# Mutating a three-helix minibinder against a UspA-family stress protein

The target is a nucleotide-binding universal stress protein of the UspA family. The binder is a 76-residue helical minibinder. Everything here is computed: nobody has made or tested any of these proteins, so both the structures and the binding effects are predictions.

Target: MTSRTIVACGHGKSAEAALAWAIHRSRWIKDPMMLVHVVEKTTLVPGKVLPPERFDRAQDLLDAAAGKVREAVSGIDVRTQVITGDVVPSLVSHTDPDTLLVIGETGLAARAHSSWSIGVRVPARAAGPVAVIPSGVTPDRRGVVVGVDDTDECIRLAQTAAAEALATGQALHVIHAWRAPSMWLDSFPLDDEFIEDIAQAHRHLVDDILAALRREHPSLDITGQAVHGNAAQSLLQCDPLPALVVVGTRSKSPFERLLLGSVSRDVLLNLDAPAIIVPPVPAIHASPDNQDRASGSTRISL

Starting binder: MEFSKEEYETFKREYNGMMRYIRNQLKRRKENFGWSDEHYDKRLAENIEIVNKYMKKHNPEIYEAFMKEKKKKKKR

Predicted starting complex, target first:
């Protein structure tokens, strides 16, 4: 559960969409809000301070955005901060488990499916949840959809999505997409009966998640399904189309700290709805035993 | 229908690997979801049956020999 919101503000439709989404959410979740704008330094002028007029324009942008927030949400605690530095590292440095960072992203046509966008790079490195808001979202979307797998994080991720759905008065739909494990199927022939038996085991995982969520949130409208197939497509193309998609990140590799799992990467590259990307809980102490268990946790989800 | 020692050892290794994976996975779910011992046992039995059914169907002679060895609980 986050208790603070940071919104990355700027010029253009994606930044406007992010602010509008955050304002709309704050009608239900009235957390303190920090509005930030990152002004990039040029690498050709090391050690130079930001010219005052650029700082003043950035501050004017933030003051205007703060005015919109205060008009829309009575009594909200809104603050502003101009940040100088590189955009992605600056935004990542403001993430933590208690803060929801809200950033905008261009629509699919304008973005050209780039994995270098801030909408992909920030969630890949964040220490806390990141809401990525595309511009041009179609109307008539409702409900929160969460994508879960069979990892240790699945119930925590589902509870995060449930809390968001409950707080915003929306239903929750749990999707577990799965594929037959390839590591031992190469040794044994594929069999329709076996696939159906595995499908049933995956439906049981969903049933167990739903039971846990219903115990914690008895008044929340919760449904779920197990899907044999593509996770990102299943999440983005639900009926009804979701108002919010929630997914986790998978990678905790000490050598590849900039990894997104395939599901979260595909959701972000094909994003047509607001999405919250939830990172795993950081390890407090990385012992050899803990490291070995973390390395082995990719077994079935691969 | 005979099978080699190598085929038997491969089967045994794969079967035991799957069982270890299933037990570890369900033990973690038991902890995360707060399952009773009874619910854990139910899910475990369901997953074991899936593997047993599949292995028996596709390698019946090796499966029967392996299960007979397990039933005897002999140490070698």
């Amino acid at each position: 559960m986050t208790s603070r919101t940071i919104v990355a503000c700027g010029h253009g439709k994606s930044a406007e969409a992010a602010l509008a989404w955050a304002i709309h959410r704050s009608r239900w979740i009235k957390d303190p809000m920090m509005l930030v704008h990152v002004v990039e330094k040029t690498t050709l002028v090391p050690g130079k301070v930001l010219p005052p007029e650029r700082f003043d324009r950035a501050q004017d942008l933030l003051d205007a955005a703060a005015g919109k927030v205060r008009e829309a949400v009575s009594g909200i605690d809104v603050r502003t901060q101009v940040i100088t530095g590189d955009v992605v590292p600056s935004l990542v440095s403001h993430t933590d488990p208690d803060t929801l960072l809200v950033i905008g992203e261009t629509g699919l046509a304008a973005r050209a499916h780039s994995s270098w966008s801030i909408g992909v790079r920030v969630p890949a490195r964040a220490a806390g949840p990141v809401a990525v808001i595309p511009s041009g979202v179609t109307p008539d979307r409702r409900g929160v959809v969460v994508g879960v797998d069979d990892t240790d994080e699945c119930i925590r991720l589902a509870q995060t999505a449930a809390a968001e759905a409950l707080a915003t008065g929306q239903a929750l739909h749990v999707i577990h997409a799965w594929r037959a494990p390839s590591m031992w199927l190469d040794s044994f022939p594929l069999d329709d009966e076996f696939i159906e038996d595995i499908a049933q085991a995956h439906r049981h995982l969903v049933d167990d998640i739903l039971a846990a969520l219903r115990r914690e949130h008895p008044s929340l409208d919760i449904t779920g399904q197990a899907v044999h197939g593509n996770a990102a497509q299943s999440l983005l193309q639900c009926d009804p189309l979701p108002a919010l998609v929630v997914v986790g990140t998978r990678s905790k590799s000490p050598f590849e700290r900039l990894l997104l799992g395939s599901v979260s990467r595909d959701v972000l590259l094909n994003l047509d709805a607001p999405a919250i990307i939830v990172p795993p809980v950081p390890a407090i102490h990385a012992s050899p035993d803990n490291q070995d268990r973390a390395s082995g946790s990719t077994r079935i989800s691969l | 229908m005979e099978f080699s020692k190598e085929e038997y050892e491969t089967f045994k290794r794969e079967y035991n690997g799957m069982m270890r994976y299933i037990r570890n996975q369900l033990k973690r779910r038991k902890e995360n979801f707060g399952w009773s011992d009874e619910h854990y046992d139910k899910r475990l039995a369901e997953n074991i049956e899936i593997v047993n059914k599949y292995m028996k169907k596709h390698n019946p002679e090796i499966y029967e020999a392996f299960m007979k060895e397990k039933k005897k609980k002999k140490k070698r």

In the starting model, helices 1 and 2 of the binder lie on the target, while helix 3 makes little contribution. Early in helix 1, the binder's E14 and M18 meet the target's F188 and W184. Further along, Q25 and R28 reach D150 and D152, and F33 sits among I155, L205, D208 and I209. Helix 2 runs back the other way: R43 pairs with D208, K53 with E193 and D197, and K57 with D191 and E193. Y54 lies near F188 and F194. The target surface is thus a mix of greasy patches and many acids.

Each mutant below is compared with the template, meaning the best design so far.

## 1. Y54V

Binding of the target by this binder after Y54V, a helix 2 mutation, is predicted to deteriorate sharply. In the template, Y54 rests against the target's W184, F188 and F194 and hydrogen-bonds to the backbone of P189. With V54, the model finds no placement it can trust, so there are no new contacts to read. A likely reason is that valine offers neither an aromatic ring nor a polar group. The template stays as it was.

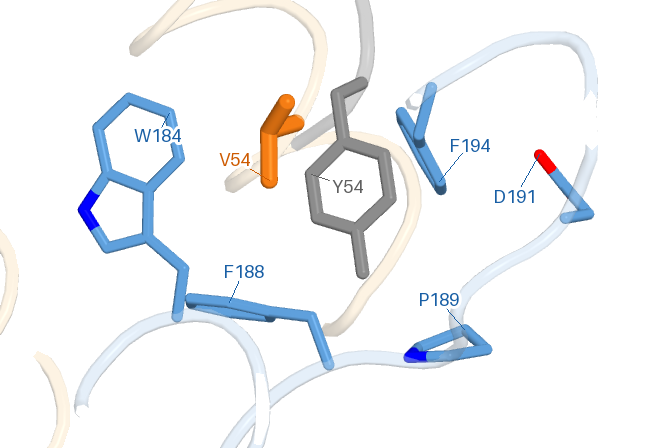
Close-up of Y54V, with the old side chain in gray, the new one in orange and target residues W184, F188, P189, D191 and F194 in blue. These views use one predicted model apiece and draw its polar contacts as dashes; the text goes by what most predictions agree on, which may be fewer bonds.

## 2. Y21W

Y21W, in helix 1: no real change in predicted binding. Y21 makes only marginal contact with the target's D150. W21 turns to I300 instead and lies against it. Presumably one modest edge contact replaces another, and the larger ring earns nothing clear. The template is kept.

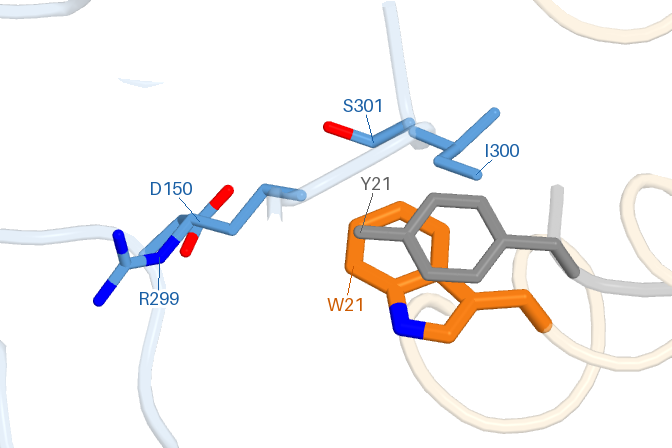
Close-up of Y21W with target residues D150, R299, I300 and S301.

## 3. Q25F

Predicted annotation for Q25F, in helix 1: affinity-reducing. Q25 hydrogen-bonds to the target's D150, whereas F25 only grazes it. Phenylalanine's side chain cannot form that hydrogen bond, which probably contributes to the loss. The damage also spreads: H39 and R43 both lose their polar contacts with D208, and F33 no longer touches C154. A new hydrogen bond from E14 to S187 doesn't appear to compensate. The template stands.

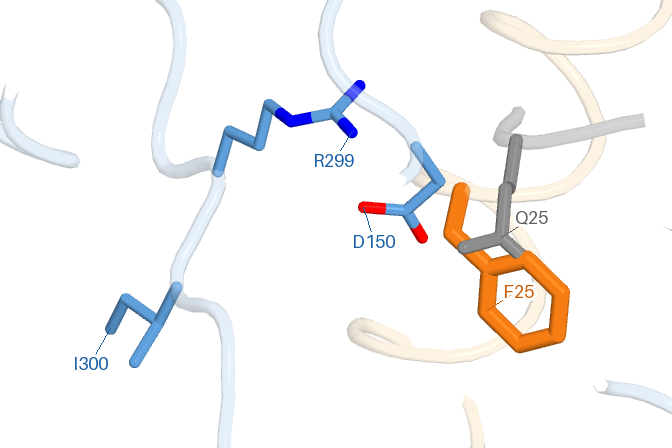
Close-up of Q25F with target residues D150, R299 and I300.

## 4. R28K and E46V

Variant R28K plus E46V, modelled against the target: a predicted loss in affinity. In helix 1, R28 forms a salt bridge with D152, while K28 merely brushes D292. In helix 2, E46 hydrogen-bonds to H204, and V46 has no steady contact. The whole pose also shifts, and H39 loses its hydrogen bond to D208. Valine's lack of polarity plausibly explains the lost H204 contact, but the two mutations came together, so neither can be blamed alone. The template is unchanged.

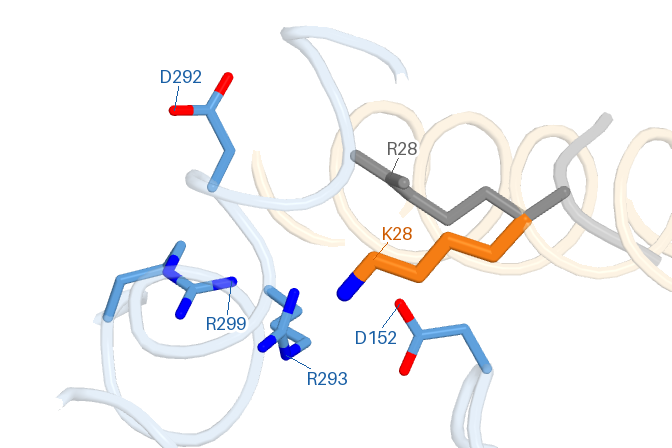
Close-up of the R28K mutation with target residues D152, D292, R293 and R299.

## 5. E14D

In the E14D mutant, the binder's hold on the target is predicted to be weaker. E14, in helix 1, rests against F188. The shorter D14 gives that up, hydrogen-bonds to S187 and the backbone of D186, and brings its negative charge close to D186. R13 gains a salt bridge with D186, and Y54 gains contacts with L190. These additions don't rescue the prediction, perhaps because the shorter side chain loses F188 and sits near a like charge. The template stays.

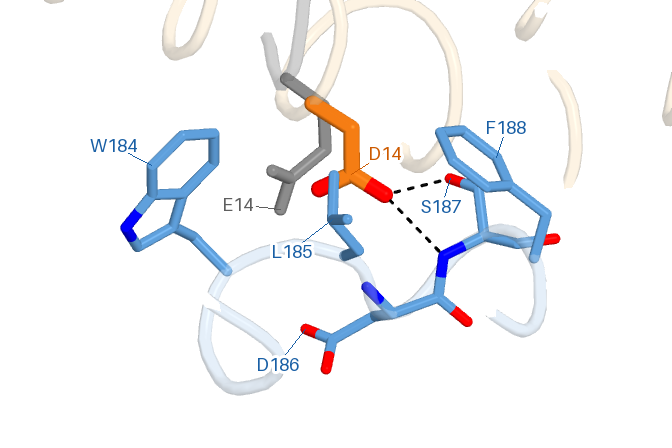
Close-up of E14D with target residues W184, L185, D186, S187 and F188.

## 6. Y54F

After Y54F, binding of the target by this binder is expected to remain comparable. F54 loses the hydrogen bond to the backbone of P189 and the contact with W184, but it keeps F188 and F194 and adds L185 and L190. Nearby, H58 swaps its hydrogen bond to D191 for contact with F188. The retained aromatic ring probably offsets the lost polar contact. The template does not change.

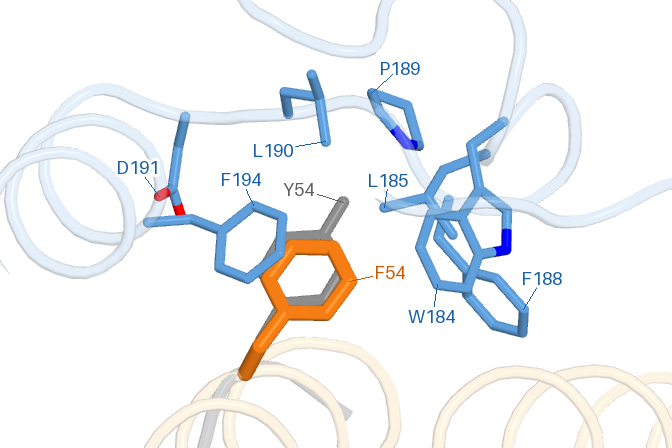
Close-up of Y54F with target residues W184, L185, F188, P189, L190, D191 and F194.

## 7. Y54N and R76L

Y54N plus R76L: a better binder, by prediction. N54 is smaller than tyrosine and loses W184, yet it still touches F188 and F194 and keeps the hydrogen bond to the backbone of P189. E14 gains hydrogen bonds to S187, though it now sits close to D186, and M18 leaves W184. Asparagine's polarity plausibly suits this spot. R76, at the chain's end, has no steady target contact before or after its mutation, but no mutant separates the pair, so the credit stays shared. Both mutations enter the template.

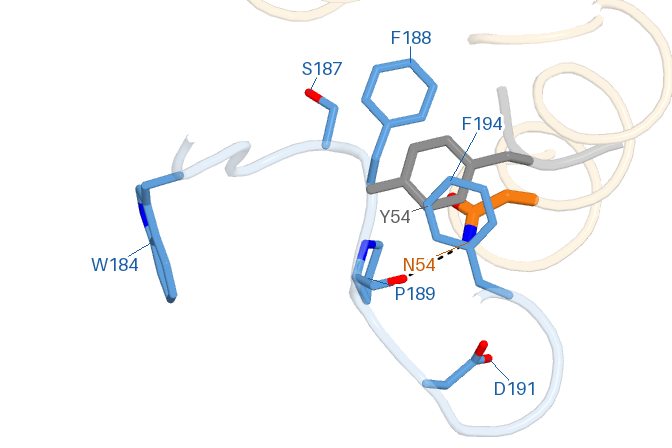
Close-up of the Y54N mutation with target residues W184, S187, F188, P189, D191 and F194.

## 8. F33L

Predicted annotation for F33L, in helix 1: affinity-enhancing. F33 touches C154, I155, L205, D208 and I209. L33 keeps I155, D208 and I209, and its backbone hydrogen-bonds to R215. Fewer residues are touched, so the contacts alone don't explain the gain. One inference is that a smaller greasy side chain fits this patch more comfortably. F33L joins the template.

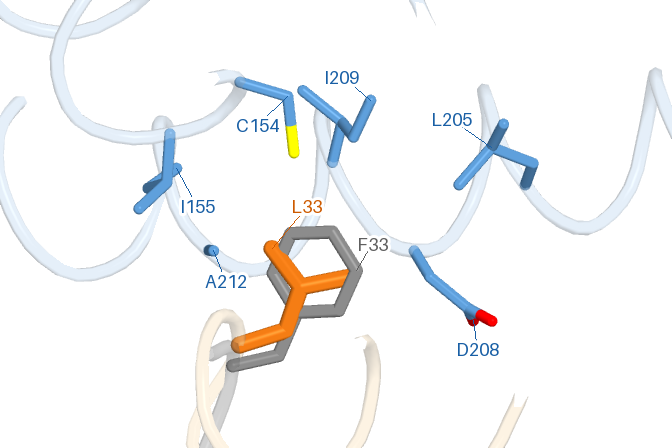
Close-up of F33L with target residues C154, I155, L205, D208, I209 and A212.

## 9. H58A

Variant H58A, modelled against the target: a large predicted loss in affinity. H58, in helix 2, lies against P189 and D191 and hydrogen-bonds to D191. A58 keeps only P189. Further off, Y15 leaves F188, and N59 loses its hydrogen bond to the backbone of S187. Alanine has no polar group to offer D191, which probably contributes, though the scattered losses suggest a wider disturbance. The template holds.

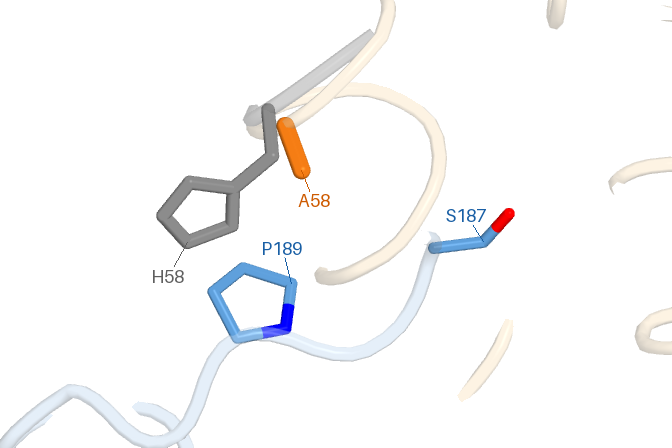
Close-up of H58A, with the old binder laid onto the new pose and target residues S187 and P189.

## 10. E46R

In the E46R mutant, the binder's hold on the target is predicted to be much weaker. E46, in helix 2, hydrogen-bonds to H204, while R46 finds no steady partner. The pose shifts too: L33 loses its backbone hydrogen bond to R215, and N54 comes away from F188. Reversing the charge likely removes what suited H204, but that one contact hardly accounts for so large a drop. The template remains.

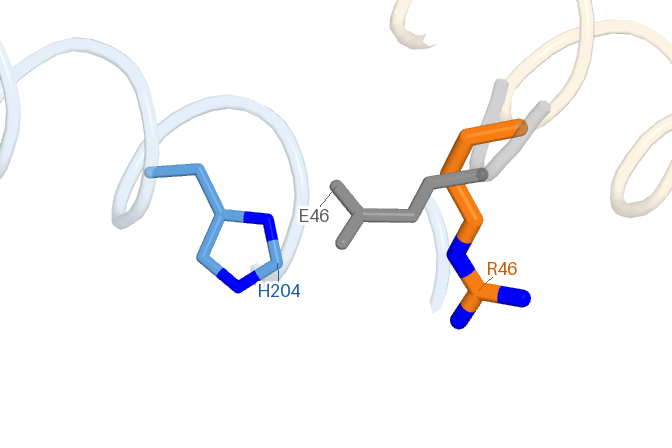
Close-up of E46R with target residue H204.

## 11. N54D

Binding of the target by this binder after N54D is predicted to deteriorate greatly. N54 touches F188 and F194 and hydrogen-bonds to the backbone of P189. D54 retains only F194 and sits close to D191. Asparagine and aspartate are similar in size, so the added negative charge beside another acid is the likely culprit. N59 also loses its hydrogen bond to the backbone of S187. The template keeps N54.

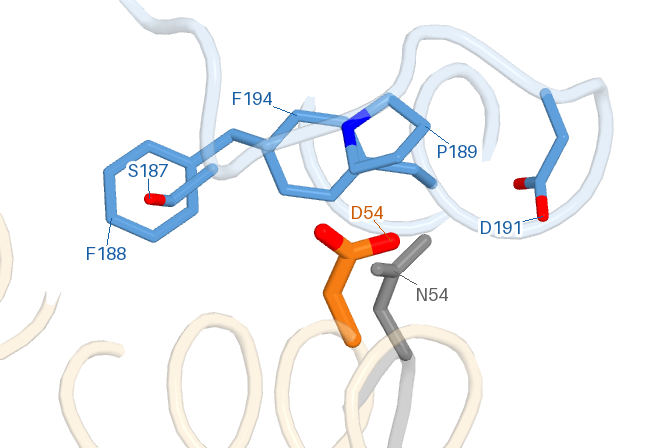
Close-up of N54D with target residues S187, F188, P189, D191 and F194.

## 12. K57T and N59D

K57T plus N59D: a far worse binder, by prediction. In the template, K57 forms salt bridges with D191 and E193, and N59 hydrogen-bonds to the backbone of S187. The mutant has no reliable placement, so its new contacts can't be described. Threonine carries no positive charge for those acids, and aspartate adds a negative one to an already acidic area. Either could matter, and the pair can't be untangled. The template is retained.

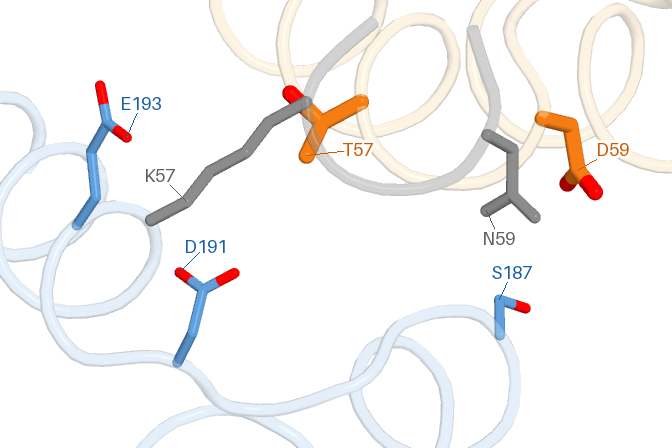
Close-up of K57T and N59D with target residues S187, D191 and E193.

## 13. W35Y

Predicted annotation for W35Y, in the loop between helices 1 and 2: affinity-enhancing. W35 lies against D208. Y35 does the same and adds a hydrogen bond to it, while H39 also settles against D208. The tyrosine's hydroxyl plausibly suits this acid better than tryptophan's larger ring. W35Y enters the template.

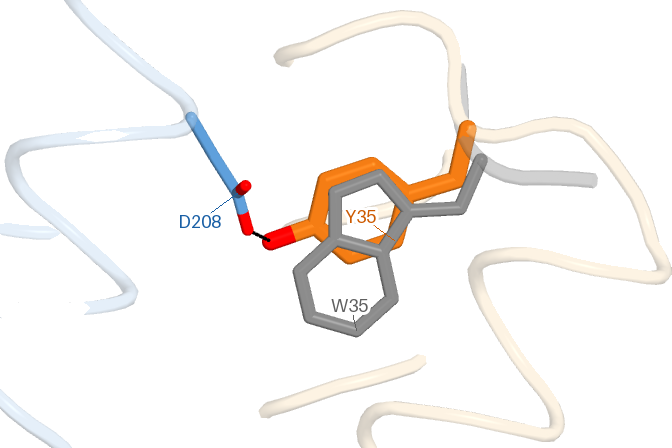
Close-up of W35Y with target residue D208.

## 14. R43L

Variant R43L, modelled against the target: a predicted loss in affinity. R43, in helix 2, rests against H204 and forms a salt bridge with D208. L43 just skims both. L33 and H39 also lose contact with D208, and L33's backbone no longer hydrogen-bonds to R215. Leucine has no charge to pair with D208, which is probably the main problem. The template keeps R43.

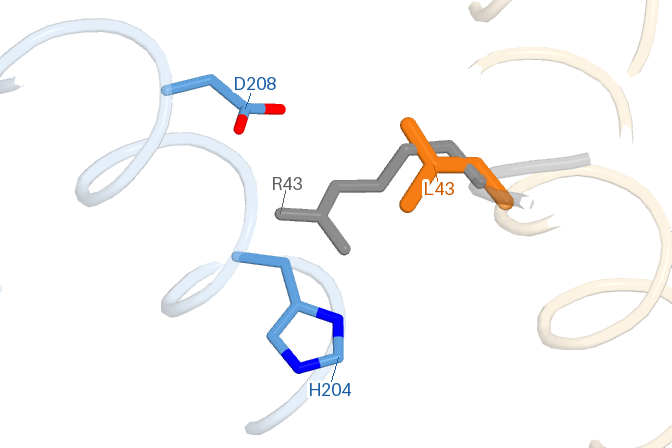
Close-up of R43L with target residues H204 and D208.

## 15. R28G and M67I

In the R28G plus M67I mutant, the binder's hold on the target is predicted to be essentially unchanged. In this template, R28 only skirts D292, and G28 has no steady contact. M67, in helix 3, touches nothing steadily, and neither does I67. R29 does lose its contact with D150. With so little at stake at either position, a flat result is unsurprising. Neither mutation is adopted.

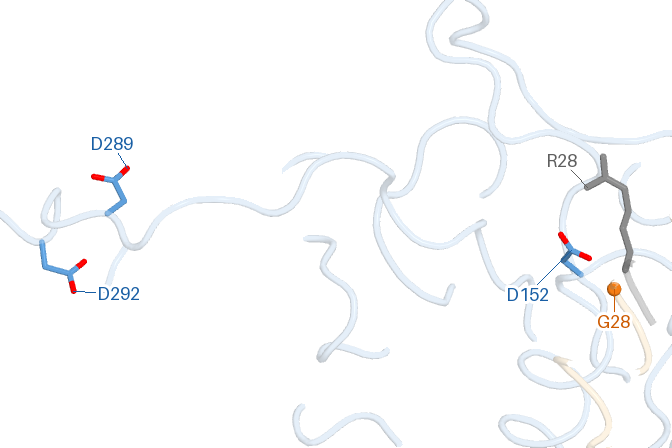
Close-up of the R28G mutation with target residues D152, D289 and D292.

## 16. F11M

Binding of the target by this binder after F11M, near the start of helix 1, is expected to remain comparable. F11 rests against S187. M11 does too, and also reaches F188. Both side chains are greasy, so the exchange is probably a near-even one. The template keeps F11.

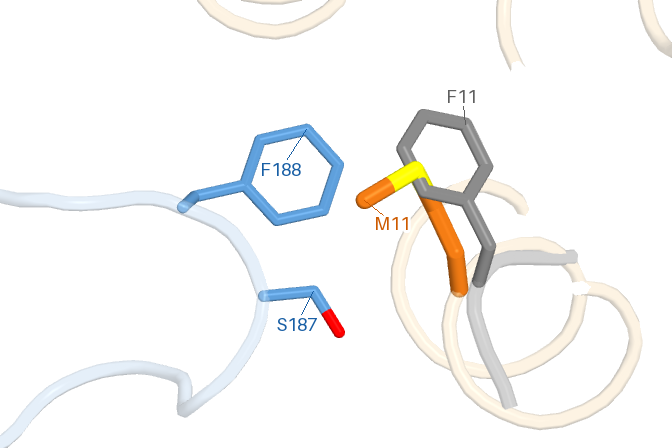
Close-up of F11M with target residues S187 and F188.

## The final design

The best design carries F33L, W35Y, Y54N and R76L, and it is predicted to bind far better than the starting binder.

Final binder: MEFSKEEYETFKREYNGMMRYIRNQLKRRKENLGYSDEHYDKRLAENIEIVNKNMKKHNPEIYEAFMKEKKKKKKL

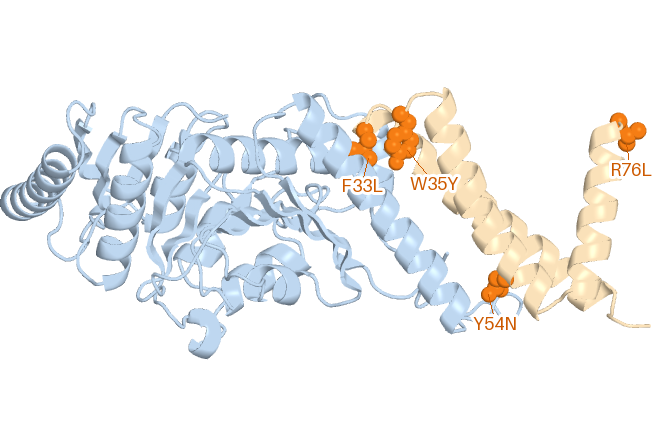
The whole final complex, with the target in pale blue, the binder in pale orange and the side chains that differ from the start as orange spheres.

## What this target wants from a binder

The predictions favor a binder that answers the target's acids with positive or hydrogen-bonding side chains. Around D208, they favor arginine at 43 and tyrosine at 35, with H39 close by. Near D191, H58 looks valuable, and K57 probably does too, although it was only tested alongside N59.

Position 54 is the most instructive. Asparagine looks best, though it arrived with R76L; tyrosine and phenylalanine look interchangeable; valine and aspartate look poor. So the site seems to want either an aromatic ring or a neutral polar group, not a small greasy side chain or a negative charge.

At position 33, the predictions favor a medium-sized greasy residue against I155 and I209. Q25 is worth keeping for D150, E14 for its length, and E46 for H204, where arginine fares badly and valine was tried only in a pair. Positions 11 and 21 tolerate the swaps tried, and R28 seems dispensable in the later template.

Above all, avoid adding negative charge near D191 or stripping polar groups that face D208.